How does a nanobody grip a surface that mixes exposed aromatic rings, charged side chains and open stretches of backbone? Each calls for different chemistry, and one small set of loops must supply it. The target here is a DUF192 domain-containing protein from Myxococcia. All structures and binding effects below are predicted by a model and are not experimental results.

Target sequence: MKRGRIPCFTLMTALLVLACSNADSEPPPDAWVEIESKRIAVELAETPADQAKGLGYREDLPWNTGMYFTYDRPAFYSFWMKGMRFPIDIVWIRAGRIVDLHRDVPFEPGGNGPTLQPREIIDAVLEVPAGYAAANGWRIGNRVRLDRPNEASNPTH

Starting nanobody: QVQLVESGGGLVQAGGSLRLSCAASGSLFNILGMGWYRQAPGKERELVAAISNGTKTYYADSVKGRFTISRDNAKNTVYLQMNSLKPEDTAVYYCNFQEGYYDGGGGHPYDYWGKGTPVTVSS

The predicted pose of the binder on its target:
Amino acid sequence: MKRGRIPCFTLMTALLVLACSNADSEPPPDAWVEIESKRIAVELAETPADQAKGLGYREDLPWNTGMYFTYDRPAFYSFWMKGMRFPIDIVWIRAGRIVDLHRDVPFEPGGNGPTLQPREIIDAVLEVPAGYAAANGWRIGNRVRLDRPNEASNPTH
Amino acid sequence: QVQLVESGGGLVQAGGSLRLSCAASGSLFNILGMGWYRQAPGKERELVAAISNGTKTYYADSVKGRFTISRDNAKNTVYLQMNSLKPEDTAVYYCNFQEGYYDGGGGHPYDYWGKGTPVTVSS
């Protein structure tokens, strides 16, 4: 039995354990990001409201998860650590490739924290827990693929 | 409300130079990125040059080596020095103050555009 699971019989085993395991306490992610064969569950920040909300005032960001910001056009976007309660890695993306990386970006409790800019124009940003990029050997030039398994956020109107 | 005012456009002969300026006015700024776009008749608006709130710059391939973007943060002004102008540079030039999206507590992810300044390069 894996840790944190519903009481399922172990002998009924890996198949039933997966059916009984409690991924249902965690809603499915908006999307996945793949970098160098590492697949990360992400929330998407695509609208101005979601982008303004970001990760602010959250208590943590679980390992193997992130937030993926998308923009309609490339630019030198600057990010603040305003309202952040934990450090992060910021992955700056242009046309499906990492163009810059800021690791272990600190926060300032009760303050704005640092302002950060990429070295090149970008059209997307991936934010992950501090240390995640180093743990996975991510570097400038790596391919980034966004995988949208559904269009649940797509307005029909 | 932030307003952007472009100036410095006009008619110039091929091989000539122009310097465009764009000044921001209004109540407050979180204006972190600045750029110049252009739109020729019948074409889509294209990014020409951009500058970060530091010293990083971007240039479209069609203008590299001829155009230089710069900014004066004390005046909230961005400049585009255009040298060795060609007839294909003929367009309306728009400044844009690009905003960073806040990660965290919030902000105002506004894009601010000027009304444009026409540039005509004659042969």
């Amino acid at each position: 039995m894996k840790r944190g699971r519903i009481p399922c019989f172990t002998l009924m085993t890996a198949l039933l354990v997966l059916a009984c395991s409690n991924a249902d306490s965690e809603p499915p992610p908006d999307a996945w990001v793949e970098i160098e064969s590492k697949r990360i569950a992400v929330e998407l920040a695509e609208t101005p409201a979601d982008q303004a909300k970001g990760l602010g005032y959250r208590e943590d960001l679980p390992w193997n998860t992130g937030m993926y910001f998308t923009y309609d056009r490339p630019a030198f976007y600057s990010f603040w650590m305003k309202g952040m309660r934990f450090p992060i890695d910021i992955v700056w993306i242009r046309a499906g490739r990492i163009v810059d990386l800021h690791r272990d970006v600190p926060f300032e409790p009760g303050g704005n924290g640092p302002t950060l800019q990429p070295r090149e124009i970008i059209d997307a940003v991936l934010e992950v827990p501090a240390g995640y990029a180093a743990a996975n050997g991510w570097r400038i030039g790596n391919r980034v693929r966004l995988d949208r398994p559904n269009e649940a956020s797509n307005p029909t109107h | 409300q932030v307003q952007l005012v472009e100036s410095g456009g006009g008619l110039v002969q091929a091989g000539g130079s122009l310097r465009l300026s764009c000044a921001a006015s209004g109540s407050l700024f979180n204006i972190l990125g600045m750029g110049w776009y252009r739109q020729a008749p019948g074409k889509e608006r294209e990014l020409v040059a951009a500058i970060s709130n530091g010293t990083k710059t971007y240039y479209a391939d069609s203008v590299k080596g001829r155009f230089t973007i710069s900014r004066d943060n004390a005046k909230n002004t961005v400049y585009l020095q255009m040298n060795s102008l060609k007839p294909e540079d003929t367009a309306v030039y728009y400044c844009n103050f690009q905003e960073g999206y806040y990660d965290g507590g919030g902000g105002h992810p506004y894009d601010y555009w000027g009304k444009g300044t026409p540039v005509t390069v004659s042969s």

Numbering runs sequentially along each chain, with no antibody scheme. Every substitution is in the binder, and each design is built on and compared with the incumbent, the best design so far.

Problem: What happens with S52->E in CDR2 and D103->S in CDR3?

Solution: Predicted affinity decreases, and the starting design stays. Binder S52 rests against target F76, while D103 only brushes target G54 and K82. The variant cannot be placed reliably, so its contacts are unknown and neither substitution can be singled out.

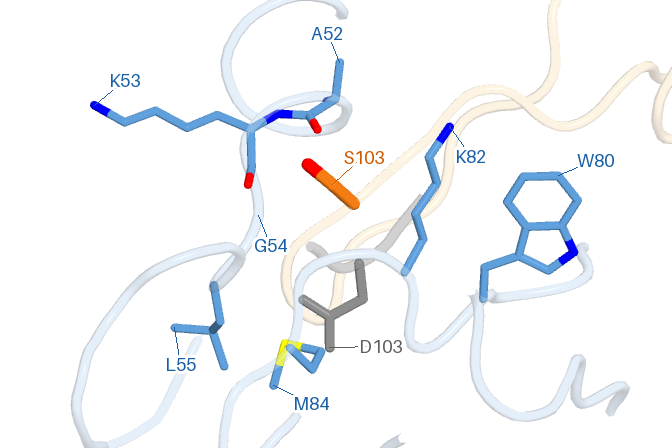
D103->S laid onto the earlier pose near target G54 and K82, with the old side chain gray, the new one orange and target residues blue. Here and below, any dashes link polar atoms that lie close in one sampled model; some don't hold up in repeat predictions, and the text doesn't count them.

Problem: How does K56->Y in CDR2 fare?

Solution: It comes out far ahead in the prediction and becomes the incumbent. Lysine lies against target F76 and R119; tyrosine keeps both and adds P118. A ring probably suits these aromatic and proline surfaces, and it removes a positive charge beside the arginine.

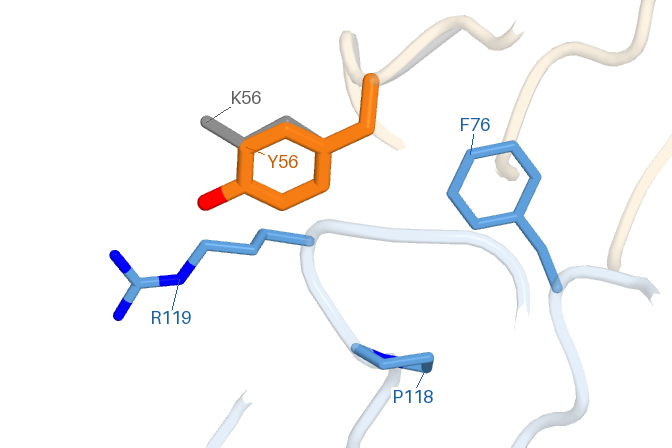
K56->Y with target F76, P118 and R119.

Problem: What does G106->A do in CDR3?

Solution: Predicted affinity decreases sharply, so glycine stays. Its backbone hydrogen bonds to that of target W80, whereas alanine merely grazes target A52. Even a methyl group may disfavor the loop shape behind that bond.

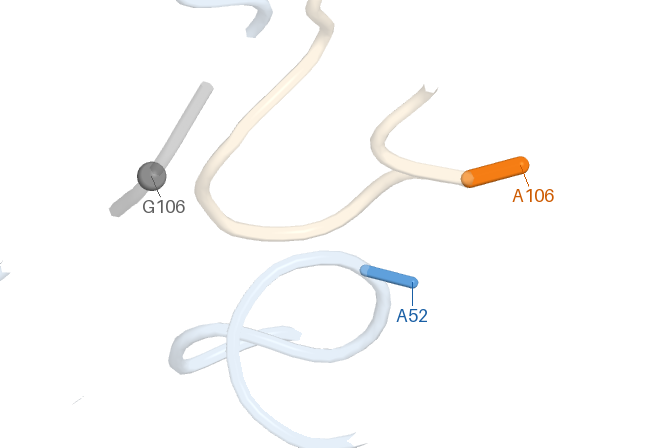
G106->A near target A52, with the old binder laid onto the new pose.

Problem: And G105->D, one position earlier?

Solution: The design falls far behind in the prediction and is dropped. Binder G105 also bonds backbone to backbone with target W80, but aspartate finds no lasting contact. A carboxylate, costly to strip of water, may be poorly accommodated here.

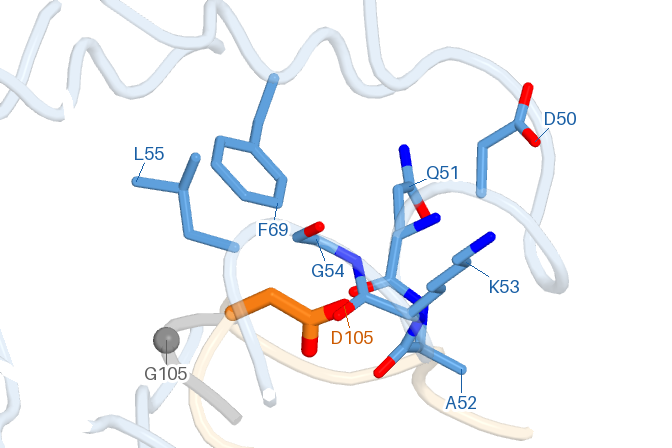
G105->D with target D50, K53, L55 and F69.

Problem: What follows from G33->L in CDR1?

Solution: Predicted affinity decreases greatly, and the incumbent stands. Glycine has no stable contact with the target, and the leucine variant has no trustworthy pose. The contacts leave this loss unexplained.

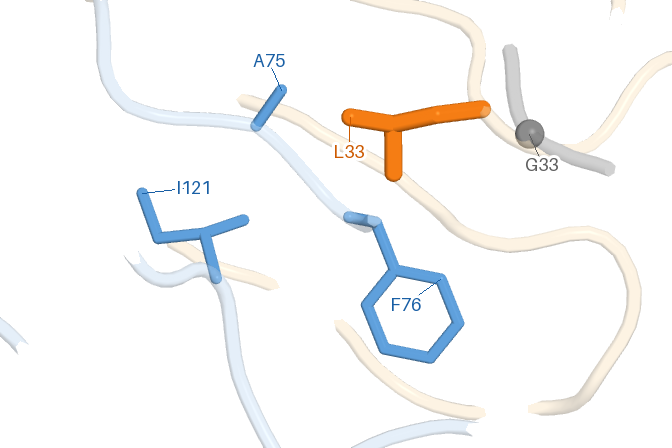
G33->L with target A75, F76 and I121.

Problem: What about L32->V with G33->Q, both in CDR1?

Solution: The pair comes out ahead in the prediction and is carried forward. Valine preserves leucine's contact with target S78 and its backbone hydrogen bond to target Q117. Glutamine newly reaches target A75 and F76 and hydrogen bonds to the F76 backbone. That is a plausible source of the gain, though the two substitutions are not separated.

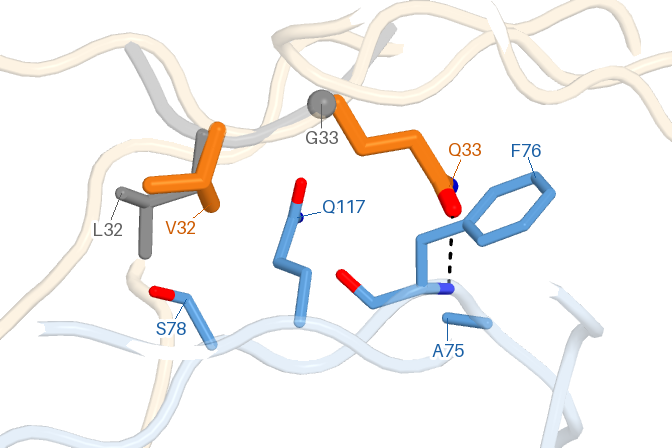
L32->V and G33->Q with target A75, F76, S78 and Q117.

Problem: How does Y102->E in CDR3 compare?

Solution: Predicted affinity is essentially unchanged, and tyrosine is kept. It hydrogen bonds to target S78 and covers S78, F79 and W80, while glutamate retains only W80. A new backbone bond between binder G105 and target L55 may offset the loss.

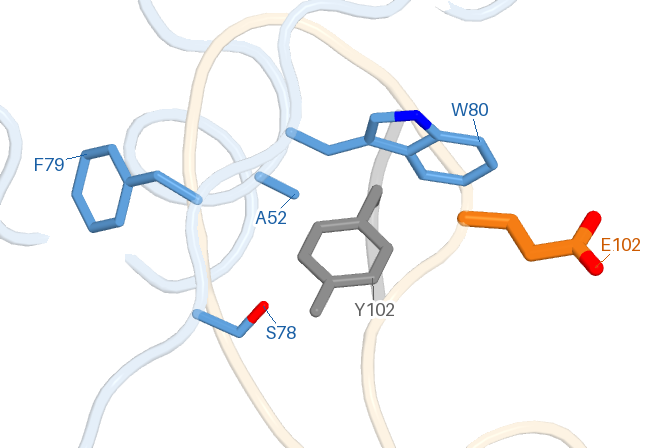
Y102->E with target S78, F79 and W80.

Problem: What if Y56->R in CDR2 accompanies Y102->E?

Solution: Predicted affinity decreases, and neither is adopted. Binder E102 again keeps only target W80. Arginine holds target F76 and R119 but loses P118, while binder N53 gains contact with target Q117. Since Y102->E alone is neutral, the likelier cause is arginine, which replaces the ring with a positive charge near target R119.

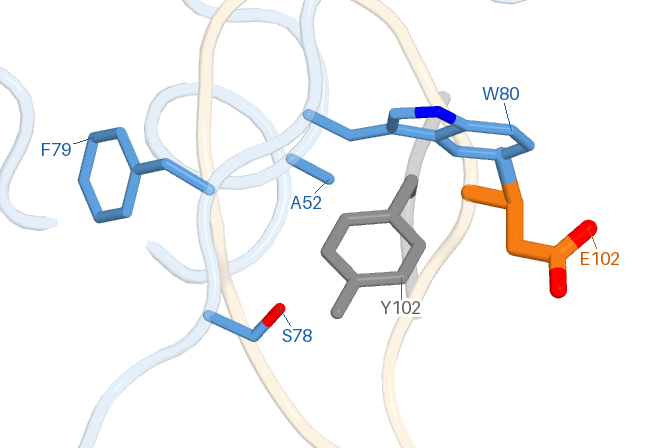
Y102->E in this design, with target S78, F79 and W80.

Problem: What comes of G104->W and D111->Y in CDR3?

Solution: This design finishes far behind in the prediction and is discarded. Where glycine only skims the target, tryptophan makes backbone bonds and meets target F79, M81, M84 and I90, among others. But tyrosine gives up the salt bridge from binder D111 to target R73. The pose shifts, and backbone hydrogen bonds from binder N53 to target Q117 and binder G106 to target W80 disappear. Either substitution could be responsible; extensive new contact does not guarantee a gain.

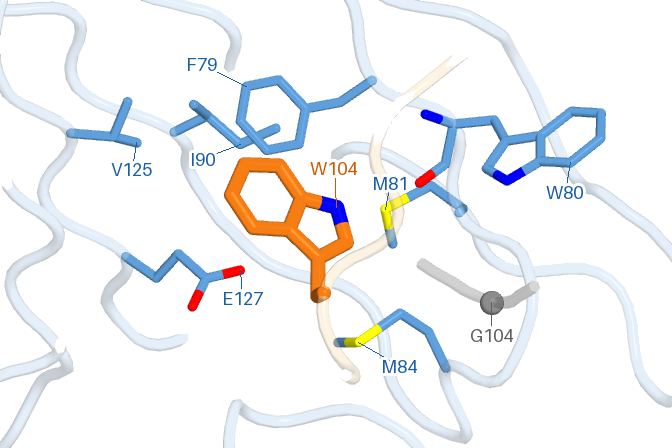
G104->W with target F79, W80, M81, M84 and I90, with the old binder laid onto the new pose.

Problem: How does Q33->G in CDR1 combine with Y102->E?

Solution: Predicted affinity decreases, leaving the incumbent in place. Glycine forfeits glutamine's contacts with target A75 and F76, including the hydrogen bond, and glutamate only brushes target W80 and K82. Given that Y102->E is neutral alone, this suggests that binder Q33 matters.

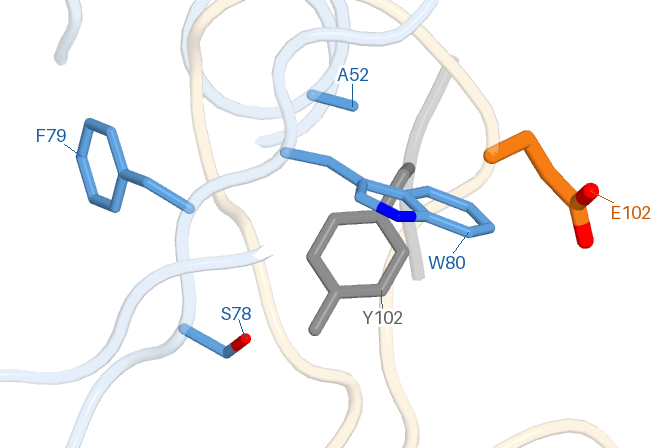
Y102->E in this design, with target A52, S78, F79 and W80.

Problem: What do Q33->M in CDR1 and Y56->E in CDR2 produce?

Solution: The pair comes out behind in the prediction and is not kept. Methionine still touches target A75 and F76 but lacks glutamine's hydrogen bond. Glutamate stays against target F76 and R119, loses P118 and forms no salt bridge. Either loss could account for the result.

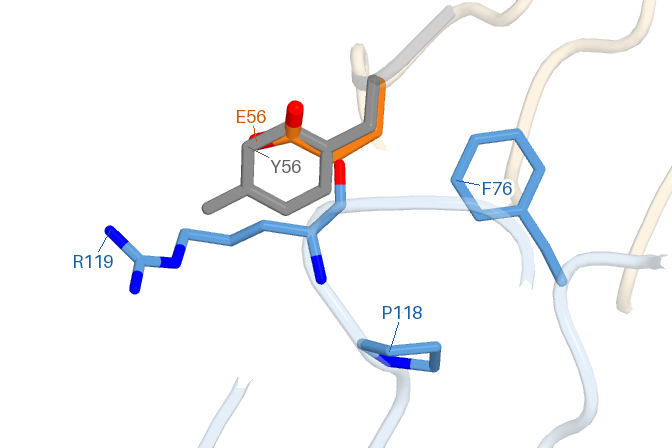
Y56->E with target F76, P118 and R119.

Problem: What is the effect of G54->L in CDR2?

Solution: The prediction is about level, so the incumbent remains. Leucine, like glycine, only grazes target Q117, and neighboring binder N53 loses its backbone hydrogen bond to that residue, at little apparent cost.

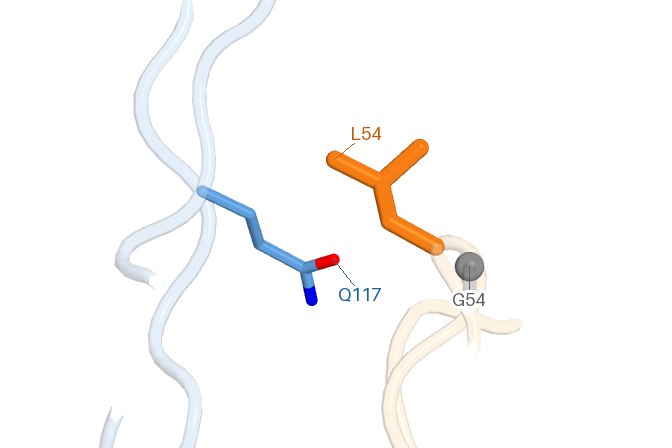
G54->L with target Q117.

Problem: What if G54->L is joined by G105->L in CDR3?

Solution: Predicted affinity increases, and both enter the incumbent. Binder L54 now settles against target Q117. In this incumbent's predecessor G105 makes only glancing contacts, whereas L105 rests on target K82 and G83. Binder Y101 gains target S78 and F79, and binder Q98 gains target Y77, although backbone bonds from binder N53, G106 and G107 are lost. With G54->L neutral alone, L105 probably drives the gain, at least in this pairing. Its nonpolar side chain may suit the lysine's hydrocarbon stem in a way aspartate does not.

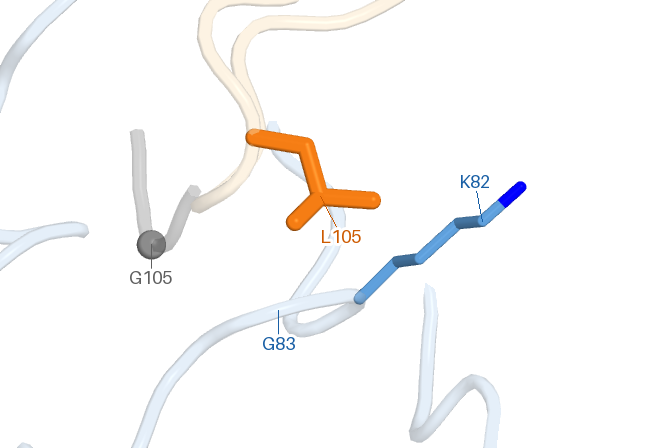
G105->L with target K82 and G83, with the old binder laid onto the new pose.

Problem: How does G107->I in CDR3 turn out?

Solution: It comes out behind in the prediction, and glycine is retained. Both residues scarcely reach target A52, so the effect seems indirect. Binder D103 trades target W80 for Q51, L55 and F79, and binder G104 loses its backbone bond with target K82. A branched side chain may reshape the loop.

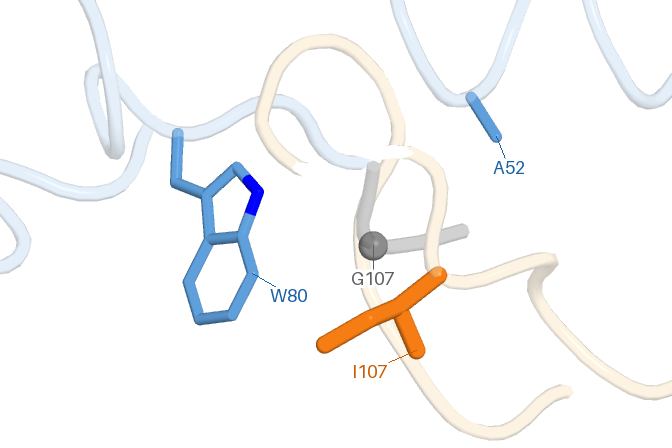
G107->I with target A52 and W80.

Problem: What results from Y58->E in CDR2 with Q98->L in CDR3?

Solution: Predicted affinity increases, making this the incumbent. Glutamate gives up tyrosine's contact with target F76, keeps I121 and forms a salt bridge with R94, despite the like charge of target E120 nearby. Leucine takes over glutamine's contact with target Y77, while binder V32 loses its backbone bond to target Q117. The salt bridge, the more nonpolar contact, or both could be responsible.

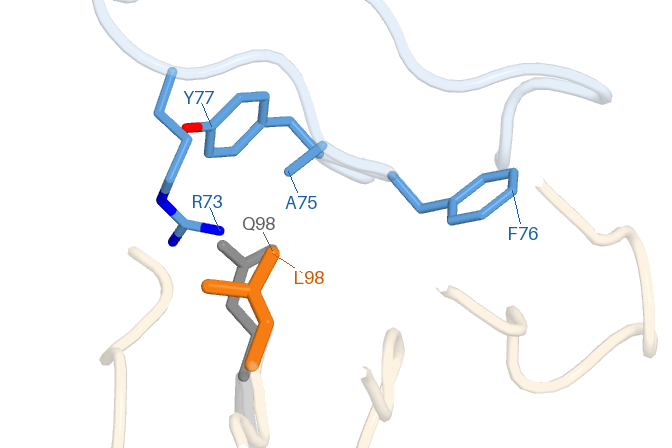
Q98->L with target R73, A75, F76 and Y77.

Problem: What happens with E58->Y in CDR2 and G107->A in CDR3?

Solution: Predicted affinity decreases, so the incumbent holds. Tyrosine regains target F76 but loses the salt bridge to R94, and alanine, like glycine, hardly touches target A52. Contacts from binder V32 to target Q117 and binder Y56 to target P118 return. The lost bridge may matter, but so may replacing G107, which is unfavorable with isoleucine too.

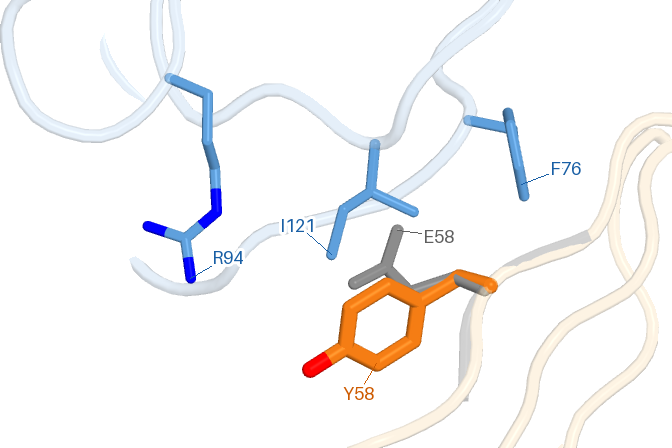
E58->Y with target F76, R94 and I121.

The best design carries L32->V, G33->Q, G54->L, K56->Y, Y58->E, Q98->L and G105->L. It comes out far ahead of the start in the prediction, with a confidently modelled interface.

Final nanobody: QVQLVESGGGLVQAGGSLRLSCAASGSLFNIVQMGWYRQAPGKERELVAAISNLTYTEYADSVKGRFTISRDNAKNTVYLQMNSLKPEDTAVYYCNFLEGYYDGLGGHPYDYWGKGTPVTVSS

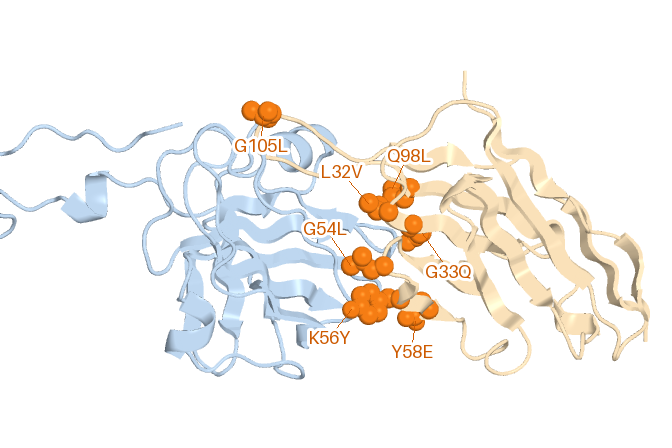
The whole final complex, with the target pale blue, the binder pale orange and side chains that differ from the start as orange spheres.

What does this target want? The predictions favor surrounding target F76, with an aromatic ring at binder position 56, glutamine at 33 to bond to its backbone, and the small binder residues A50 and S52 alongside. They favor designs with acidic partners for the target's arginines, binder D111 for R73 and binder E58 for R94, though neither is tested alone. Binder framework residues Y37 and W113 also meet target R73.

Along the target stretch from Y77 to G83, the favored design places leucines at binder positions 98 and 105, lays binder Y101 and Y102 against the surface, and pairs backbones through binder Y102 and G104. Position 102 tolerates glutamate in an earlier incumbent. The predictions argue against charge at binder position 56, leucine at 33, aspartate at 105, and replacing the glycines at 106 and 107.